# Designing a minibinder for a bacterial GCN5-related N-acetyltransferase

The target was a bacterial GCN5-related N-acetyltransferase.

Target sequence: MGKLDVRPASQRDVEKLSNLCAQLGYPSAVEDVATRLGRISGRPDHCLLVAEIDGEVVGWAHVCEALTLESGACAVLAGLVVDEGHRSRGVGAQLLRAAEEWARCQGYGRIIVRSNVVRERAHRFYERQGYTLVKTSRVFERRLE

Starting binder: QPDSSWEEFKRELGITDEEDEEMRRGETEAGRQKRARYGRRFIAIARERSPEPLTQQEAFAIFLRLMR

Backbone model:
């Protein structure tokens, strides 16, 4: 019954976005999410969309440009999360299609997603959506003061 | 007369009703490519002509809604 609507994220969404970030595995304080959203919303090379059903935000997708010297520009799906109570209802696919449409409108010839190797369900989702595994990478980190 | 920005956009760019339908269906690669090219132009024009500032994301969302 509820119609799914996809729209830009806004500051009114920050509490739900904070909760959804935690579901993705990245607990984030509401004030931090508000700050990051403000920085993202003004950028022409970023797009942050929410999915809404009957006035309730049930997911978000974040797509942006990756630009490297050796490969040029492409779109990167930086995040895709669907509220755990709304999974398997096509919300993820609709958000992904919207992110892909944005990428096409920007003129990018491909879109990539980096998914933790342990996320088997996410990997199957992307394969069903036509994505192909192209490489596996290690991520090394050094904290800086 | 409803003068949606989409109908004006179509007239201005010479988009036929057949092309519009093809883009809305999204069943062919050609239709999806055409939709993306016109989407890019729609976004630029909407931002240029809006009486209030539109972000790129907002203009894109308008385009998405029009293509439903």
């Amino acid at each position: 019954m509820g119609k799914l609507d996809v729209r830009p994220a806004s500051q009114r969404d920050v509490e739900k976005l904070s909760n959804l970030c935690a579901q993705l595995g990245y607990p984030s304080a509401v004030e931090d999410v508000a700050t990051r959203l403000g920085r993202i919303s003004g950028r022409p090379d970023h797009c942050l969309l929410v999915a809404e059903i009957d006035g309730e935000v049930v997911g978000w997708a974040h797509v942006c440009e990756a630009l490297t010297l050796e490969s040029g520009a492409c779109a990167v799906l930086a995040g895709l999360v669907v509220d755990e109570g709304h999974r398997s209802r096509g919300v993820g696919a609709q958000l992904l299609r919207a992110a892909e449409e944005w990428a096409r409108c920007q003129g990018y010839g491909r879109i990539i997603v980096r998914s933790n190797v342990v996320r088997e369900r996410a990997h199957r989702f992307y394969e069903r959506q036509g994505y192909t595994l192209v490489k596996t990478s290690r991520v090394f980190e050094r904290r800086l003061e | 007369q409803p003068d949606s920005s989409w109908e004006e956009f179509k007239r201005e760019l010479g988009i036929t009703d057949e092309e519009d339908e093809e883009m809305r269906r999204g069943e062919t690669e050609a239709g999806r490519q055409k939709r993306a090219r016109y989407g890019r132009r729609f976004i630029a024009i909407a931002r240029e002509r809006s009486p209030e500032p539109l972000t790129q994301q907002e203009a894109f969302a308008i385009f998405l809604r029009l293509m439903r």

All structures and binding effects described here were predicted by computer, not measured in a lab.

## Variant 1: Q56P

Gln56, in the binder's fourth helix, rested against target Pro44 and hydrogen-bonded to Gln106. Replacing it with proline was predicted to boost binding, and the variant became the current lead.

Pro56 lay against target Trp102, while binder Gln57 traded some contacts for new ones with target Pro8 and Trp102. Proline's nonpolar ring may have suited the aromatic surface better than a flexible amide did.

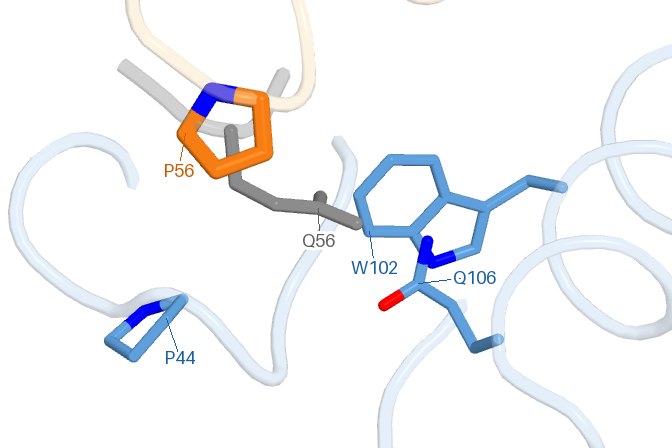
Q56P, with the old side chain in gray, the new one in orange, and target Pro44, Trp102 and Gln106 in blue. Here and below, any dashes link polar atoms that lie close in one sampled model; some don't hold up in repeat predictions, and the text doesn't count them.

## Variant 2: L13G/G26H/A61V

Binder Leu13 in helix 1 and Gly26 in a loop had no steady target contacts, while Ala61 in helix 4 touched target Pro8. The modelled interaction got much weaker.

Val61 reached target Arg7 as well as Pro8, and the other two positions stayed off the interface. The contacts did not explain the loss, though glycine may have destabilized helix 1, or histidine strained the loop.

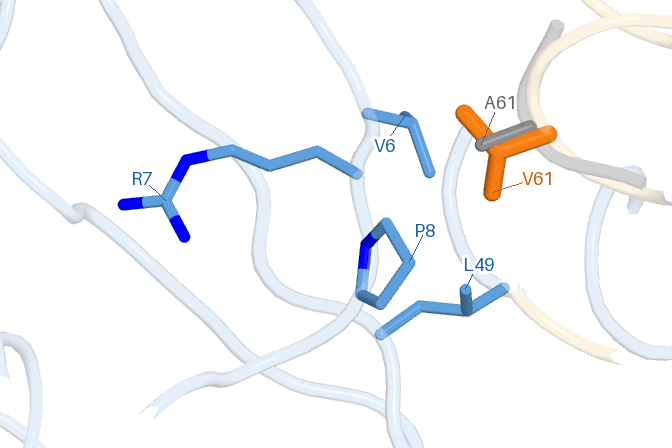
A61V beside target Val6, Arg7, Pro8 and Leu49.

## Variant 3: R40Q/P56Q/F63Y

In helix 3, Arg40 leaned on target Cys105; in helix 4, Pro56 met target Trp102 and Phe63 grazed target Glu101. Changing all three was predicted to diminish binding sharply.

Gln40 hydrogen-bonded to the backbone of target Cys105, Gln56 to target Gln106, and Tyr63 to target Glu101. Such bonds compete with water and may not have repaid the packing lost around Trp102, but no single substitution could be blamed.

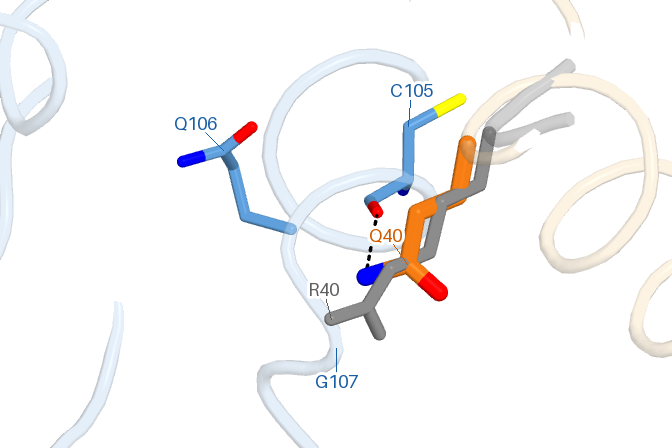
R40Q with target Cys105, Gln106 and Gly107.

## Variant 4: L13A/I15V/A61V

Of binder Leu13, the loop residue Ile15 and Ala61, only the last steadily touched the target, at Pro8. The modelled interaction got stronger, and all three substitutions joined Q56P in the current lead.

Val61 again spanned target Arg7 and Pro8, and binder Ala36 and Ile43 gained contacts with target Cys105. Valine's extra methyl groups plausibly filled space, although variant 2 showed that A61V did not guarantee a gain.

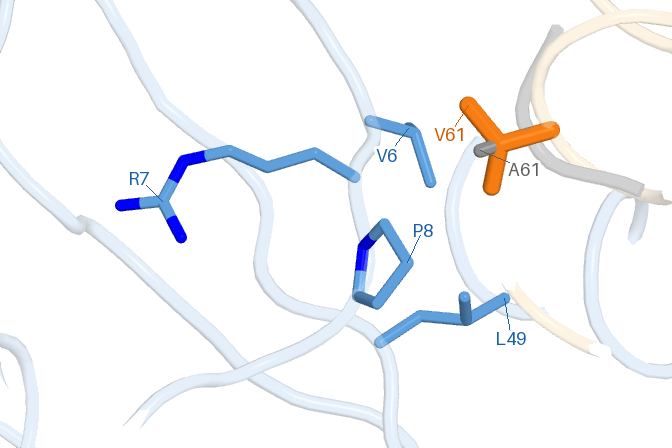
A61V and the surrounding target residues Val6, Arg7, Pro8 and Leu49.

## Variant 5: S4L

Ser4, in binder helix 1, had no lasting contact with the target. Leucine left predicted binding about the same and was not kept. It found no partner either, probably being too far away for its hydrophobic side chain to help.

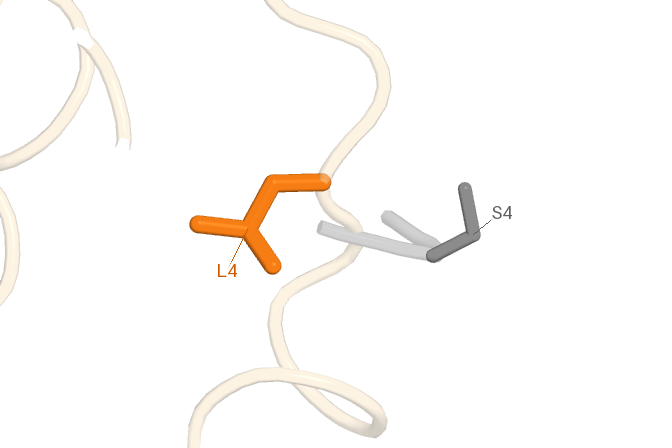
S4L, with the old binder laid onto the new pose and no target residue close enough to draw.

## Variant 6: A36Y/F60N/V61S

Ala36 in helix 3 sat against target Arg104 and Cys105. In helix 4, Phe60 nestled among target Glu101, Trp102 and Cys105, and Val61 covered target Arg7 and Pro8. Predicted binding fell steeply.

The variant could not be placed reliably on the target. Polar side chains at 60 and 61 probably removed hydrophobic packing, and tyrosine may have been too large at 36, but these effects could not be separated.

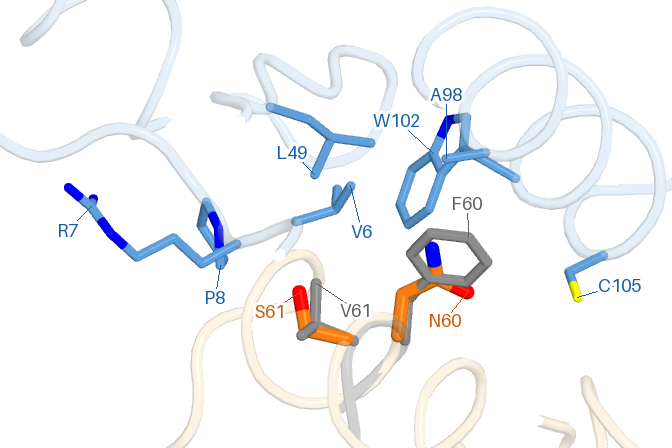
F60N/V61S laid onto the earlier design's pose, with target Val6, Arg7, Pro8, Leu49, Ala98, Trp102 and Cys105.

## Variant 7: R32Y/R35Y/P56Q

Along helix 3, Arg32 lay against target Arg104 despite their like charges, and Arg35 formed a salt bridge with target Glu101. Binder Pro56 touched target Trp102. Replacing the three made the modelled interaction far weaker.

No dependable binding arrangement emerged. Tyrosine cannot form the salt bridge, which offered one possible cause; reversing the earlier proline gain offered another.

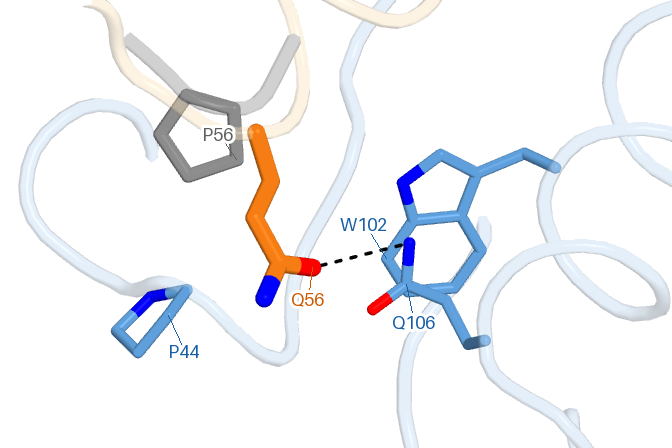
P56Q near target Pro44, Trp102 and Gln106.

## Variant 8: L66N

Leu66 belonged to helix 4 but made no steady target contact. Asparagine there was predicted to diminish binding.

Asn66 also stayed off the target, yet helix 3 lost contacts with target Arg104 and Cys105, including the salt bridge from binder Glu29. Leucine, which favors helices more than asparagine does, may have helped hold the binder in shape.

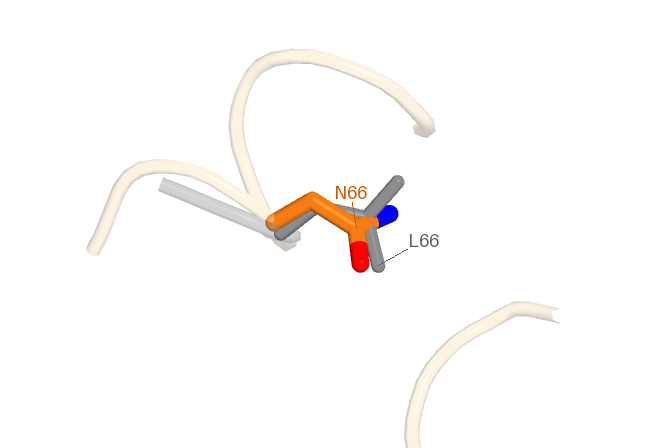
L66N, with no target residue near enough to show.

## Variant 9: E58Y

Glu58 in helix 4 only brushed target Pro8. With tyrosine in its place, the modelled interaction got weaker.

The ring did settle against Pro8, but binder Glu29 lost its salt bridge to target Arg104, and binder Ala36 parted from target Cys105. Accommodating the ring may have eased helix 3 away.

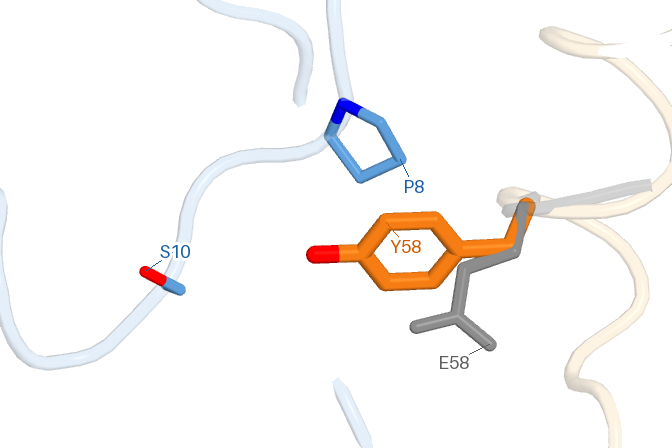
E58Y alongside target Pro8 and Ser10.

## Variant 10: M23P/E29R/V61A

Met23 in helix 2 had no regular target partner, Glu29 in helix 3 paired with target Arg104, and Val61 touched target Arg7 and Pro8. Together, the substitutions were predicted to diminish binding greatly.

The binder shifted, Arg29 made no steady contact, and Ala61 reached only target Pro8. The charge reversal, the smaller side chain and a proline within a helix could each have contributed.

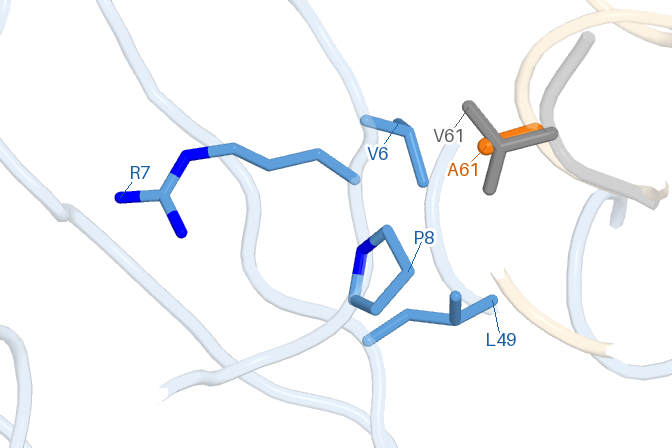
V61A with target Val6, Arg7, Pro8 and Leu49.

## Variant 11: R65H

Arg65 in helix 4 formed a salt bridge with target Asp5. Swapping in histidine made little difference to predicted binding, so arginine stayed. His65 hydrogen-bonded to target Asp5 and the backbone of Val6, apparently an even exchange of polar contacts.

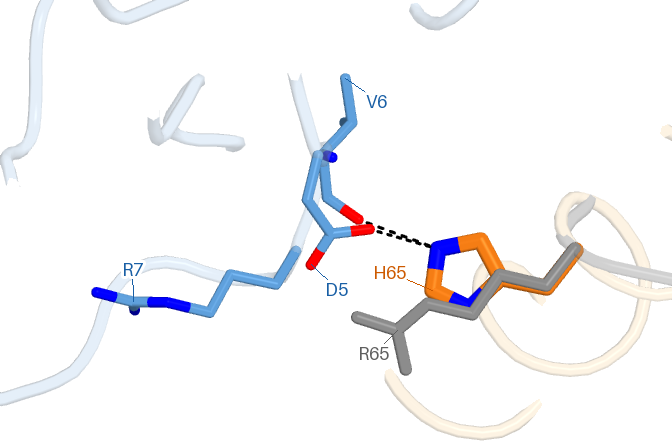
R65H next to target Asp5, Val6 and Arg7.

## Variant 12: L64R

Leu64, also in helix 4, rested on target Glu101. The modelled interaction held steady with arginine, and the current lead was unchanged.

Arg64 touched target Ala98 and formed a salt bridge with Glu101, while binder Arg35 lost its packing against that glutamate. The gain and loss may have cancelled.

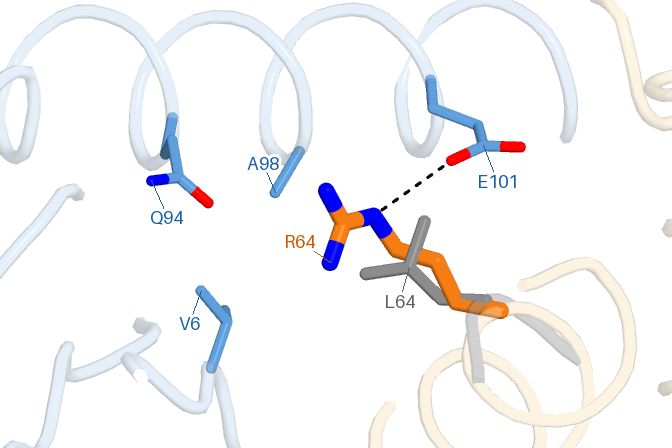
L64R among target Val6, Gln94, Ala98 and Glu101.

## Variant 13: F63W

Binder Phe63 made only glancing contact with target Glu101 and Cys105. Tryptophan was predicted to bind about equally well and was not adopted. Its side chain hydrogen-bonded to Glu101, suggesting that there was room for a larger aromatic ring but little reward for the added bond.

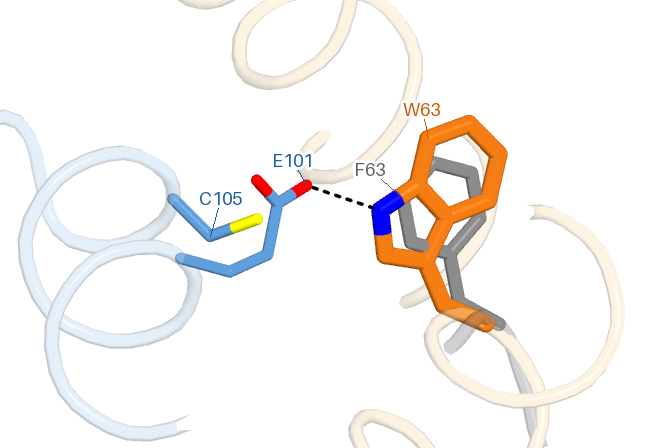
F63W beside target Glu101 and Cys105.

## Variant 14: E27D

Glu27 sat in a binder loop without a steady target contact. Shortening it to aspartate left the modelled interaction essentially unchanged, and glutamate remained. Asp27 kept the same charge and likewise stayed off the target, which probably explained the tie.

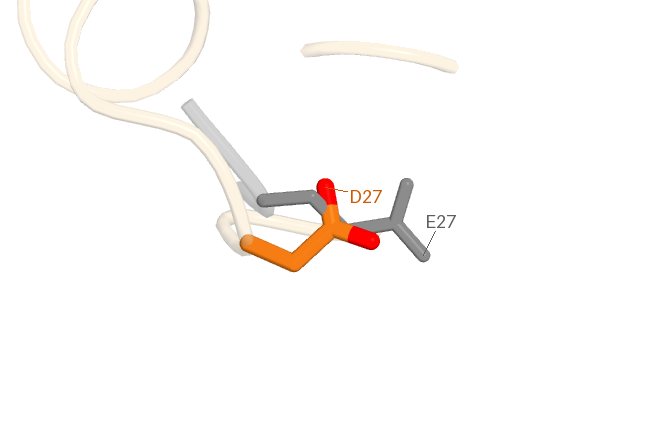
E27D, with no target residue close enough to draw.

## Variant 15: G31A

Gly31 lay in helix 3 and had no consistent target contact. Alanine was predicted to boost binding, and this variant became the current lead.

Ala31 did not engage the target itself, but binder Arg40 gained a hydrogen bond to the backbone of target Arg104, even as binder Arg35 came near that residue's like charge. Alanine favors helices more than glycine does, so it may have steadied this binding helix.

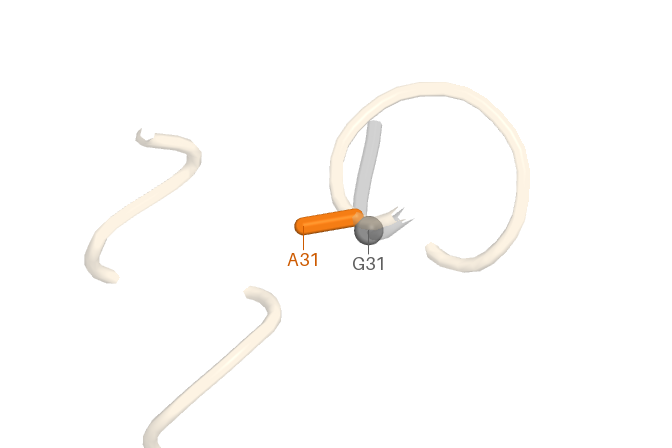
G31A, with no target residue within drawing range.

## Variant 16: F63N

In the current lead, binder Phe63 pressed against target Cys105. The modelled interaction became much weaker with asparagine, and the binder's position on the target was uncertain.

Since tryptophan had been tolerated, position 63 seemed to need a bulky, largely nonpolar side chain, perhaps to support the binder's fold as well as the interface.

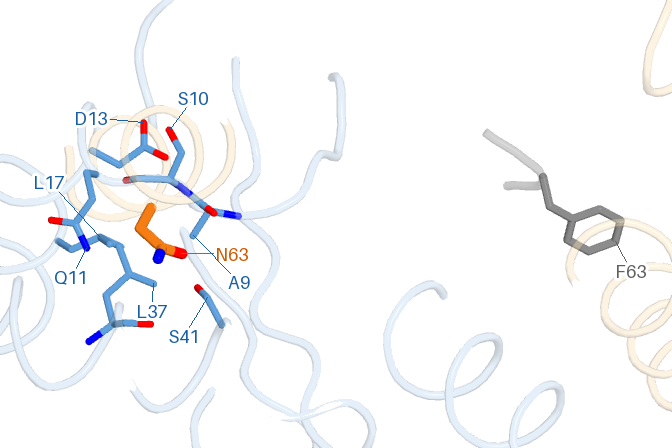
F63N laid onto the earlier design's pose, with target Ala9, Ser10, Gln11, Asp13, Leu17, Leu37 and Ser41.

## Variant 17: E29P/Q33R/P56Q

In helix 3, Glu29 formed a salt bridge with target Arg104, which binder Gln33 just grazed. Binder Pro56 lightly touched target Pro44 and Trp102. This combination diminished predicted binding.

Neither Pro29 nor Arg33 held a target contact, while Gln56 hydrogen-bonded to target Trp102 and Gln106. Losing the salt bridge may have mattered, as may giving up proline at 56.

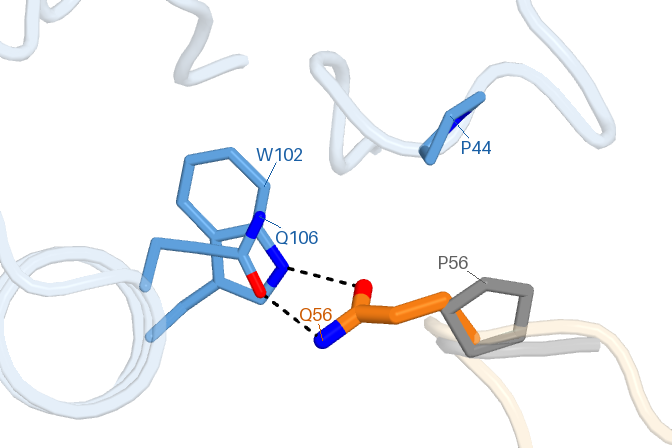
P56Q with target Pro44, Trp102 and Gln106.

## Variant 18: E27D

The loop substitution recurred, now alongside Ala31, with binder Glu27 still lacking a target partner. Predicted binding hardly moved, and the substitution was not kept. Asp27 again made no steady contact, suggesting that either acidic side chain suited this loop.

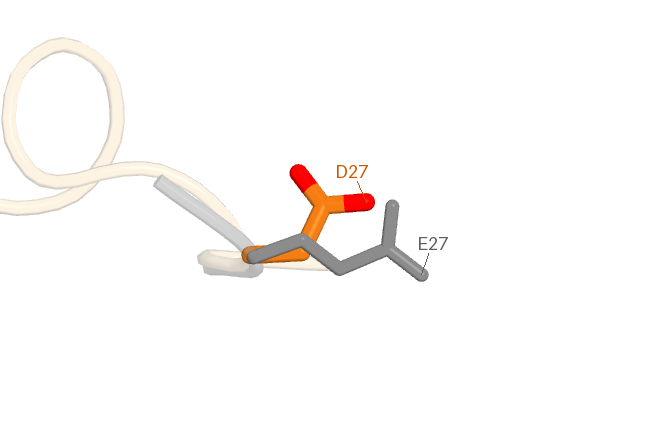
E27D, with no target residue near enough to appear.

## What this target wants from a binder

The best design was variant 15, which carried L13A/I15V/G31A/Q56P/A61V. It was predicted to bind far more strongly than the starting binder, through a confidently modelled interface.

Final binder: QPDSSWEEFKREAGVTDEEDEEMRRGETEAARQKRARYGRRFIAIARERSPEPLTPQEAFVIFLRLMR

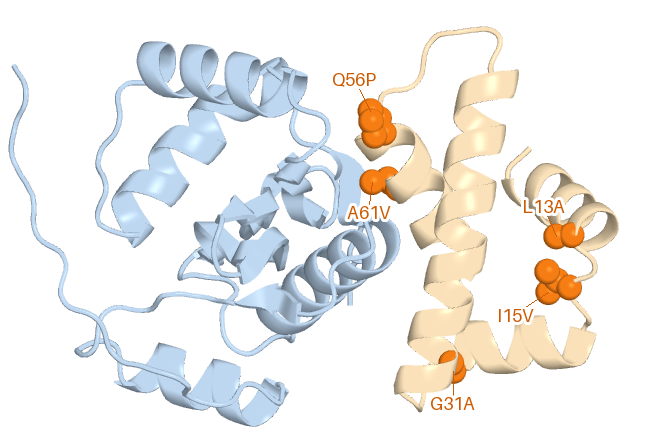
The final complex, with the target in pale blue, the binder in pale orange and side chains that differ from the start as orange spheres.

The predictions favored a largely nonpolar face on helix 4: proline at 56 near target Trp102, a large aromatic at 63 near target Cys105 and, on the evidence of combined substitutions, phenylalanine at 60 by target Trp102 and valine at 61 over target Arg7 and Pro8. Binder Gln57, never varied, hydrogen-bonded to the target backbone at Arg43 and His46. Position 64 accepted leucine or arginine, and 65 arginine or histidine.

On helix 3, the favored designs kept complementary charges, with Glu29 facing target Arg104 and Arg35 facing target Glu101. They also kept a small residue at 36, arginine at 40 and helix-friendly alanine at 31.

The predictions disfavored asparagine at 63 or 66 and tyrosine at 58, along with combinations that made 60 and 61 polar or removed the salt bridges of helix 3. An extra hydrogen bond or salt bridge was often not enough to improve modelled binding, whereas residues outside the interface could move it either way.